Student: What chemical problem does this site on the YkgJ family cysteine cluster protein from Methanothrix pose for a binder?

Tutor: It mixes leucines and aromatic rings, which favor burial, with arginines, lysines and glutamates, which need water or a polar partner. A binder has to accommodate both. All structures and outcomes here are model predictions, not experimental results.

Student: The target sequence is: MTEVDSDVDSDVFSNICSSCGGICCIDARPPLTEKRAEILISAGLRPDDIEHAGYKRLRARDDGSCVLLENGRCRLHHLKPETCSAGPFTFDMMDGRVEIYLKRESICPLAGYLLRDREAYERQLKLAVEKILDLIENMREDELAAVLKIEEPETFKVMEISYDRHRA

The starting minibinder, our first incumbent, is: QSERILEEAKSELLKALEEDYGFSPEELEESEDSLLSILERAAEEFGDSSDEEFLIDRIMYRAMTELFDSNPKLRKAYRRFRRR

Here is the predicted structure of the unmutated complex.
């Protein structure tokens, strides 16, 4: 059931992303869990396209675009990293909680779409929470700390989730 | 109705500005008239809806966007809060 709902949203999202030309993929260096990195390499990503900045991440080309961005679309769209799949939502962590933020529409047009369709908003938020928690649970504390130093100044908080890494 | 929704959205916006973005009560007081104008414009954009909770969220999102665009003091406070 949820997979069928994802297919409908995926068509709308694909149309919106194609129209914007991949704005969110400019200067984005999405973090990669070890498992995600293995998946992408098995699908043809070159190992040299993975950077190490205290954690693994996709590199950007010299023009700032993500190495997977081609013709306004991600060429491995069906295997996107967790943070890309969570878009337009992003996250921060503070004092035993995960905070979920929504990007402003100028950064990601999907935000504008979601604000006009509650069912799509709730489905994407649920998916985003799942992907963000999956990322968090599969990164070391030192890696996650490095990820969290990246600022996202054009976002607004929409949710808090109680989270205790040591109880997991 | 419409006035109730605006008043609730204003209350939630002021709470978020203080709690999540560290805006002082003095800074909020200075902005109050422009906040009302911004909230009214955001409410006009989204119209009426039986889903009042979601409507308030959309109004707040649009209002916050306009505040960041028009208020360097709010943007400066946001950066300070996020970094610290």
């Amino acid at each position: 059931m949820t997979e069928v709902d994802s297919d409908v949203d995926s068509d709308v999202f694909s149309n919106i992303c194609s129209s914007c030309g991949g704005i969110c993929c400019i200067d984005a260096r999405p973090p990669l869990t070890e498992k995600r990195a293995e998946i992408l390499i098995s699908a043809g990503l070159r190992p040299d396209d993975i950077e190490h900045a205290g954690y693994k991440r996709l590199r950007a080309r010299d023009d700032g675009s993500c190495v997977l961005l081609e013709n306004g679309r991600c060429r491995l769209h069906h295997l996107k990293p967790e943070t890309c799949s969570a878009g337009p939502f992003t996250f921060d962590m503070m004092d035993g909680r995960v905070e979920i933020y929504l990007k402003r529409e100028s950064i990601c047009p999907l935000a504008g779409y979601l604000l006009r369709d509650r069912e799509a908003y709730e489905r994407q938020l649920k998916l985003a929470v799942e992907k963000i928690l999956d990322l968090i649970e599969n990164m070391r504390e030192d890696e996650l700390a490095a990820v969290l130093k990246i600022e996202e100044p054009e976002t607004f908080k929409v949710m808090e989730i109680s989270y205790d890494r040591h109880r997991a | 109705q419409s006035e109730r929704i605006l008043e609730e959205a204003k209350s939630e916006l002021l709470k978020a500005l203080e709690e999540d973005y560290g805006f002082s009560p003095e800074e909020l007081e200075e902005s109050e008239d422009s906040l009302l104008s911004i909230l009214e414009r955001a409410a006009e954009e989204f119209g009426d809806s039986s889903d009042e909770e979601f409507l308030i969220d959309r109004i707040m999102y649009r209002a916050m966007t306009e505040l960041f665009d028009s208020n360097p003091k709010l943007r400066k406070a946001y950066r300070r809060f996020r970094r610290r």

How does E45S+F54M compare with it?

Tutor: It probably underperforms the incumbent by a wide margin. In the starting design, binder E45 on helix 2 forms a salt bridge with target R116, while F54 on helix 3 rests against target L115, D117, R118 and Y121. The variant cannot be placed with confidence. It gives up both a charge and an aromatic ring, so this design alone cannot apportion the blame.

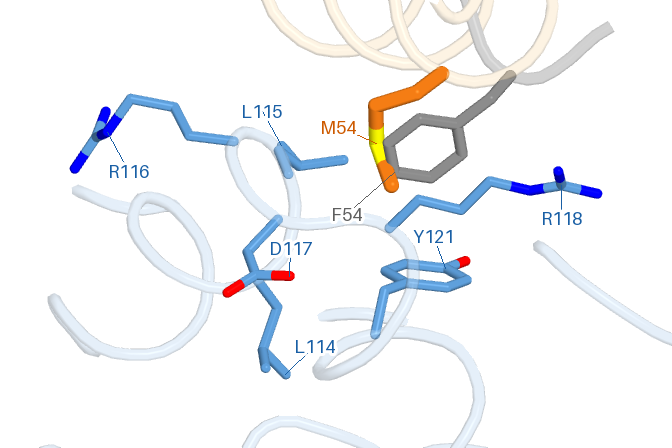
F54M near target L115, D117, R118 and Y121, with the old side chain gray, the new one orange and target residues blue. Dashes in these pictures mark polar contacts in a single prediction; some don't hold up in repeat predictions, and the text doesn't count them.

Student: Does D51S tend to improve or spoil binding?

Tutor: It is predicted to spoil it. D51, in a binder loop, lies against target R118 and pairs with its charge. Serine is shorter and neutral, so it may offer that arginine too little, though the variant's placement is too uncertain to confirm this.

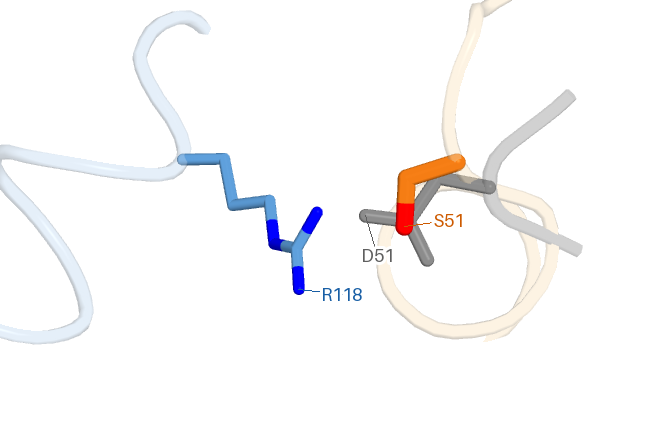
D51S beside target R118.

Student: Is Y61T predicted to be the better binder?

Tutor: No, it is predicted to be far worse. Y61, on binder helix 3, nestles against target L102, L115 and F156 and hydrogen-bonds to the backbone of K103 and E105. No reliable pose emerges with threonine. It keeps a hydroxyl, but presumably lacks both the reach for that backbone and the bulk to cover the hydrophobic patch.

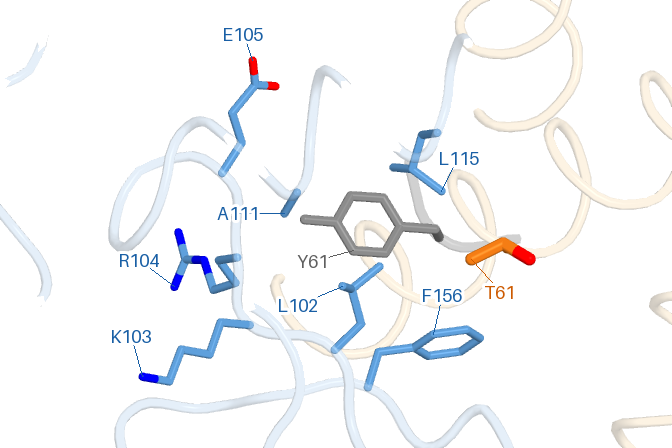
Y61T among target L102, K103, E105, L115 and F156.

Student: How does F54E fare against the incumbent?

Tutor: It probably falls far short, and no dependable complex is predicted. An acid might seem a good partner for target R118, but the ring it replaces also touches L115, Y121 and the acidic D117. I infer that this spot needs a broad nonpolar face more than a charge.

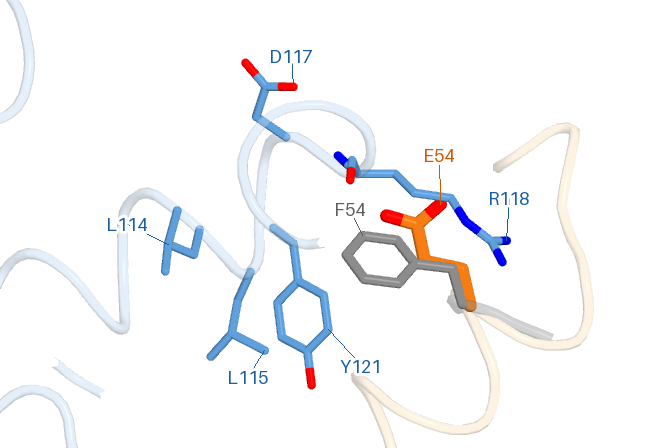
F54E laid onto the earlier design's pose, near target L115, D117, R118 and Y121.

Student: Does D69N help or hurt?

Tutor: It is expected to hurt binding. D69, on binder helix 3, makes a salt bridge with R104 in a target loop. Asparagine has nearly the same shape without the charge, and the pose becomes uncertain. That suggests the charge itself matters.

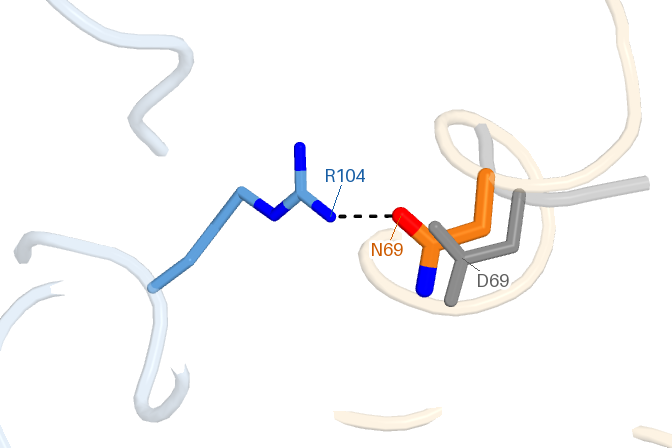
D69N beside target R104.

Student: Would D69L make a better binder?

Tutor: No, the prediction is much worse, again without a trustworthy pose. Leucine can neither pair with target R104, as aspartate does, nor hydrogen-bond, as asparagine still could. That may explain the larger loss.

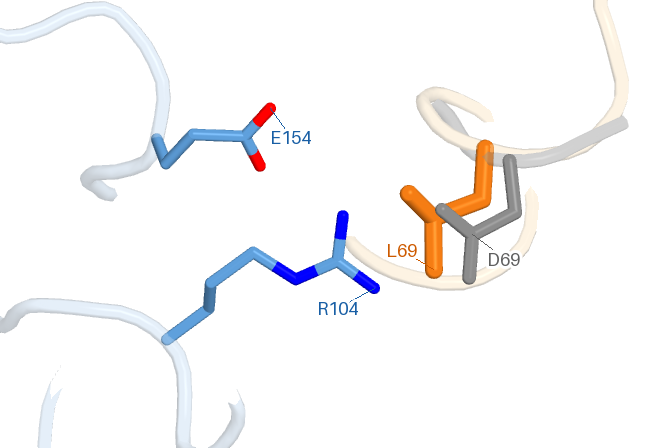
D69L laid onto the earlier design's pose, near target R104 and E154.

Student: How does D20Y compare?

Tutor: It probably does far worse than the incumbent. D20, on binder helix 1, touches target K157 and forms a salt bridge with it, while sitting near the like charge of E160. Tyrosine would remove that repulsion along with the attraction. With no credible pose, I can only infer that the lost bridge or the added bulk outweighs any relief.

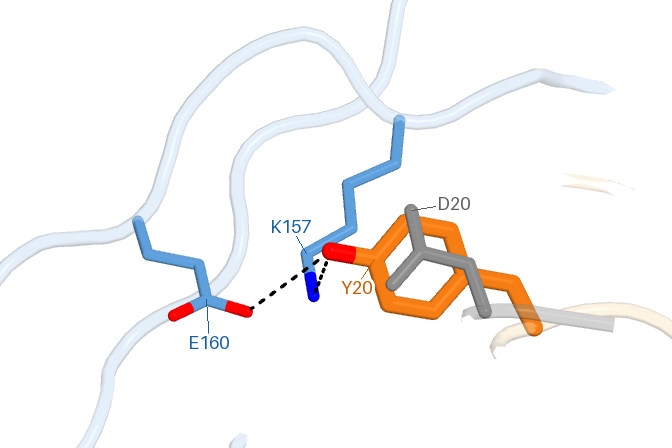
D20Y near target K157 and E160.

Student: What does F54D+D69W do to binding?

Tutor: It is predicted to spoil it badly, leaving the placement unresolved. The binder loses the ring against target L115 and Y121, and also the acid paired with R104. Both positions have already proved sensitive in the predictions, so either mutation could be responsible.

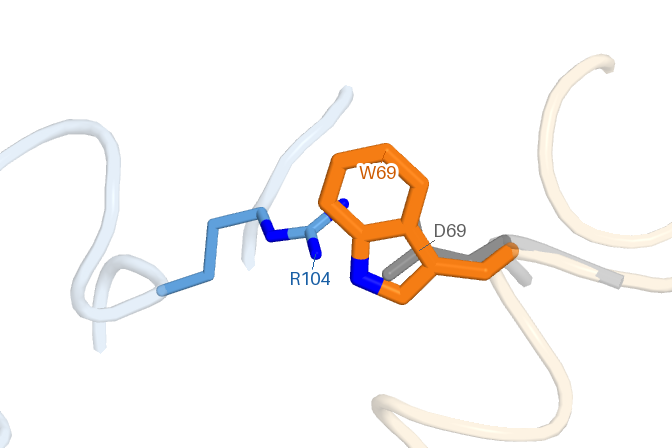
D69W laid onto the earlier design's pose, beside target R104.

Student: Is E45S by itself an improvement?

Tutor: No, it is predicted to be comparable, so the starting design remains the incumbent. The salt bridge to target R116 disappears, and serine finds no lasting partner. Elsewhere, binder T65 picks up target F156, while binder R83 stops packing against E151. The R116 bridge appears dispensable, which points to F54M as the likely main culprit in the first design.

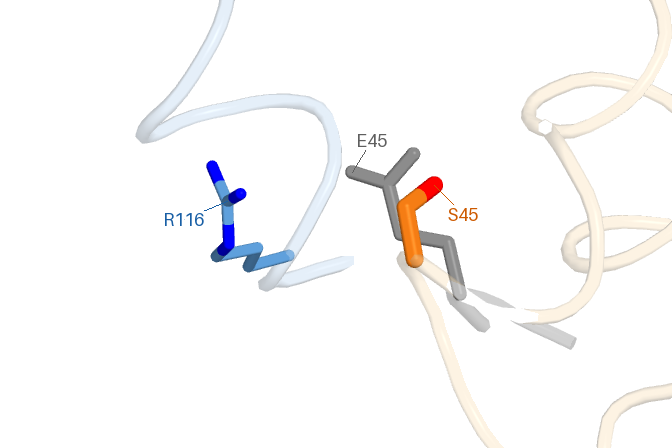
E45S beside target R116.

Student: How does F54W+M64F measure up?

Tutor: It probably outperforms the incumbent, and it takes over that role. W54 keeps the contacts with target L115, R118 and Y121, though not D117. F64, also on helix 3, meets target F156 as methionine did. Tryptophan offers a broader face and phenylalanine allows ring-to-ring contact, so either could improve the fit, but neither is isolated here.

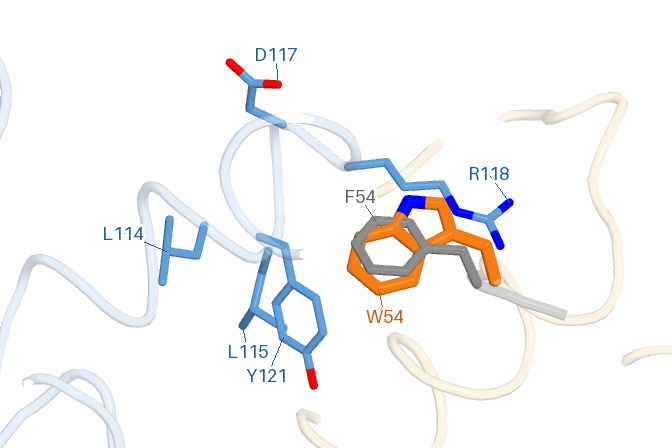
F54W among target L115, D117, R118 and Y121.

Student: With those carried forward, does F68M improve or spoil binding?

Tutor: It is predicted to improve it, giving a new incumbent. F68, on binder helix 3, touches target E154, whereas M68 reaches R104 as well. Binder Y61 gains contact with target K103, F64 with E154, and D69 gains a hydrogen bond to S106, although binder R82 loses its bond to T155. Flexible methionine may let the helix settle against these loops in this design.

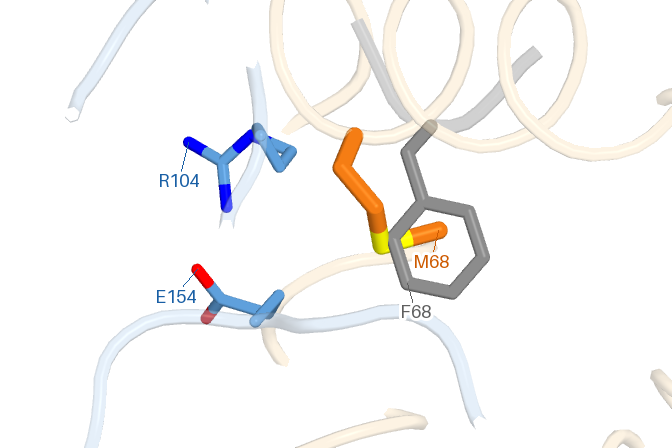
F68M near target R104 and E154.

Student: Is adding D57F predicted to give a better binder?

Tutor: Yes, it is predicted better and becomes the incumbent. D57, on binder helix 3, has no consistent contact with the target. Phenylalanine there reaches Y121 on a target helix and F156 and V158 on a strand. The likely benefit is that an unpaired charge gives way to a ring covering hydrophobic surface.

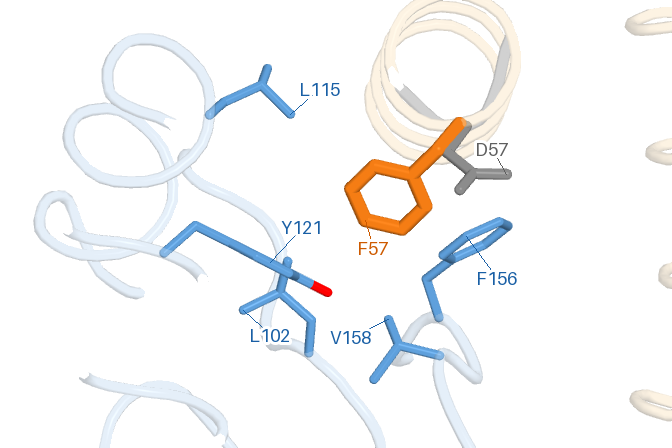
D57F near target Y121, F156 and V158.

Student: How does E45R+T65D compare with that design?

Tutor: It probably underperforms, so neither mutation is kept. Binder T65 leans on target R104, and D65 keeps that contact while adding a salt bridge and a backbone hydrogen bond. However, binder F64 and M68 lose their contacts with R104, and R45 has no stable partner where E45 paired with target R116.

Other contacts appear, including a salt bridge from binder R79 to target E154, without rescuing the design. Since serine is tolerated at 45, the lost bridge alone is an unlikely cause. Repulsion between R45 and R116, or disturbed packing around R104, could be to blame.

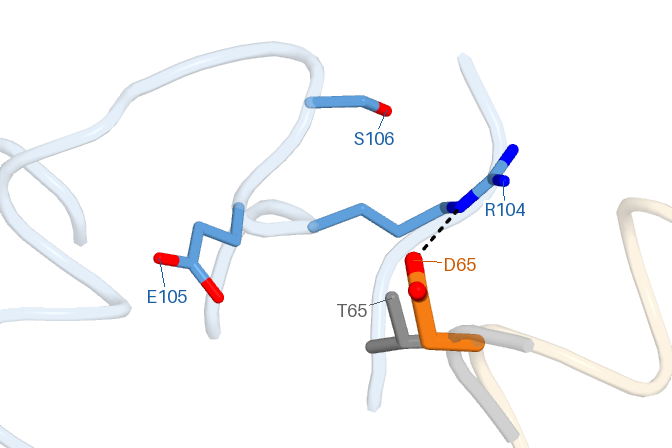
T65D near target R104, E105 and S106.

Student: Does D51N tend to help or harm binding?

Tutor: It seems to do neither in the predictions, and the incumbent stays. The salt bridge to target R118 dwindles to a glancing contact, so charge at 51 looks optional here. Serine's earlier loss might reflect its smaller size, or a starting interface with less to spare. The contacts do not settle which.

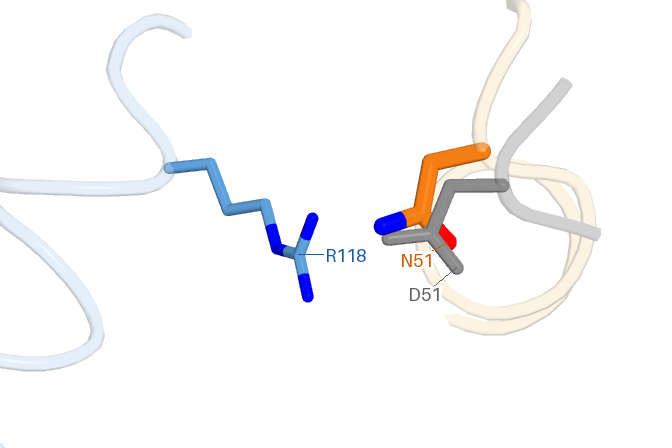
D51N beside target R118.

Student: Is M68F predicted to be the better binder?

Tutor: No, it is predicted comparable, so M68 stays. Both side chains now touch target R104 and E154, while binder Y78 loses a hydrogen bond to the backbone of T155. Methionine's earlier advantage seems to depend on context, perhaps because F57 now helps seat the helix.

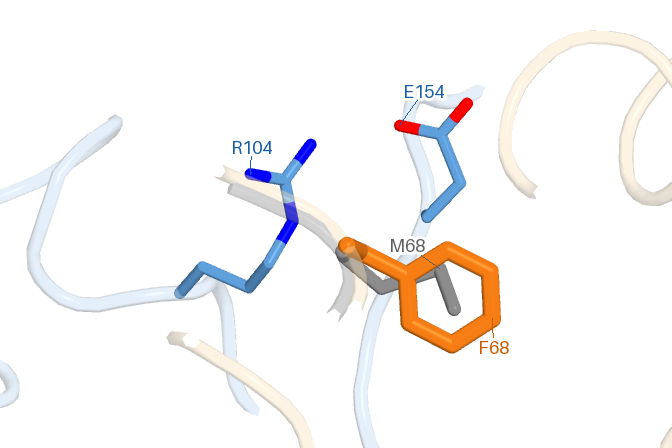
M68F near target R104 and E154.

Student: Which design is best overall?

Tutor: The one carrying F54W+D57F+M64F+F68M. It is predicted to be far better than the start, with a confidently modelled interface. Its sequence is: QSERILEEAKSELLKALEEDYGFSPEELEESEDSLLSILERAAEEFGDSSDEEWLIFRIMYRAFTELMDSNPKLRKAYRRFRRR

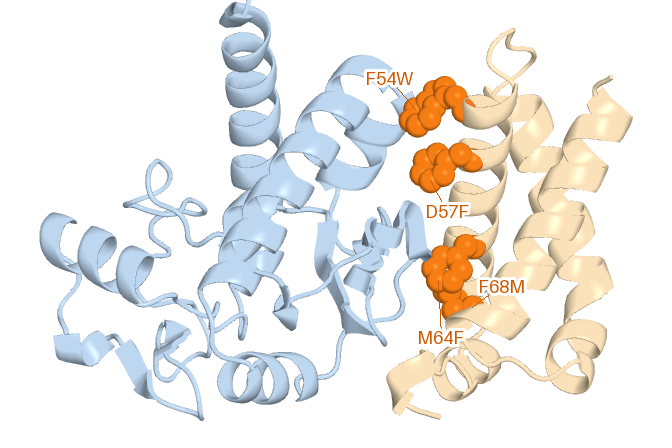
The whole final complex, with the target pale blue, the binder pale orange and side chains that differ from the start as orange spheres.

Student: So what does this target want from a binder?

Tutor: The predictions favor an aromatic face along binder helix 3. Position 54 needs a large ring against target L115, R118 and Y121, and 57 benefits from one against Y121, F156 and V158. Tyrosine at 61 combines hydrophobic packing with hydrogen bonds to the target backbone. F64 covers target F156, though its own contribution is unresolved, and 68 accepts methionine or phenylalanine against R104 and E154 in the final setting.

Around that face, they favor aspartate at 20 for target K157 and at 69 for R104. The acids at 45 and 51 look more negotiable, with serine tolerated at 45 and asparagine at 51. They disfavor acids or methionine at 54, threonine at 61, tyrosine at 20, serine at 51, loss of the charge at 69, and E45R+T65D together. A new salt bridge does not guarantee a better prediction, whereas every gain here comes from nonpolar side chains on helix 3.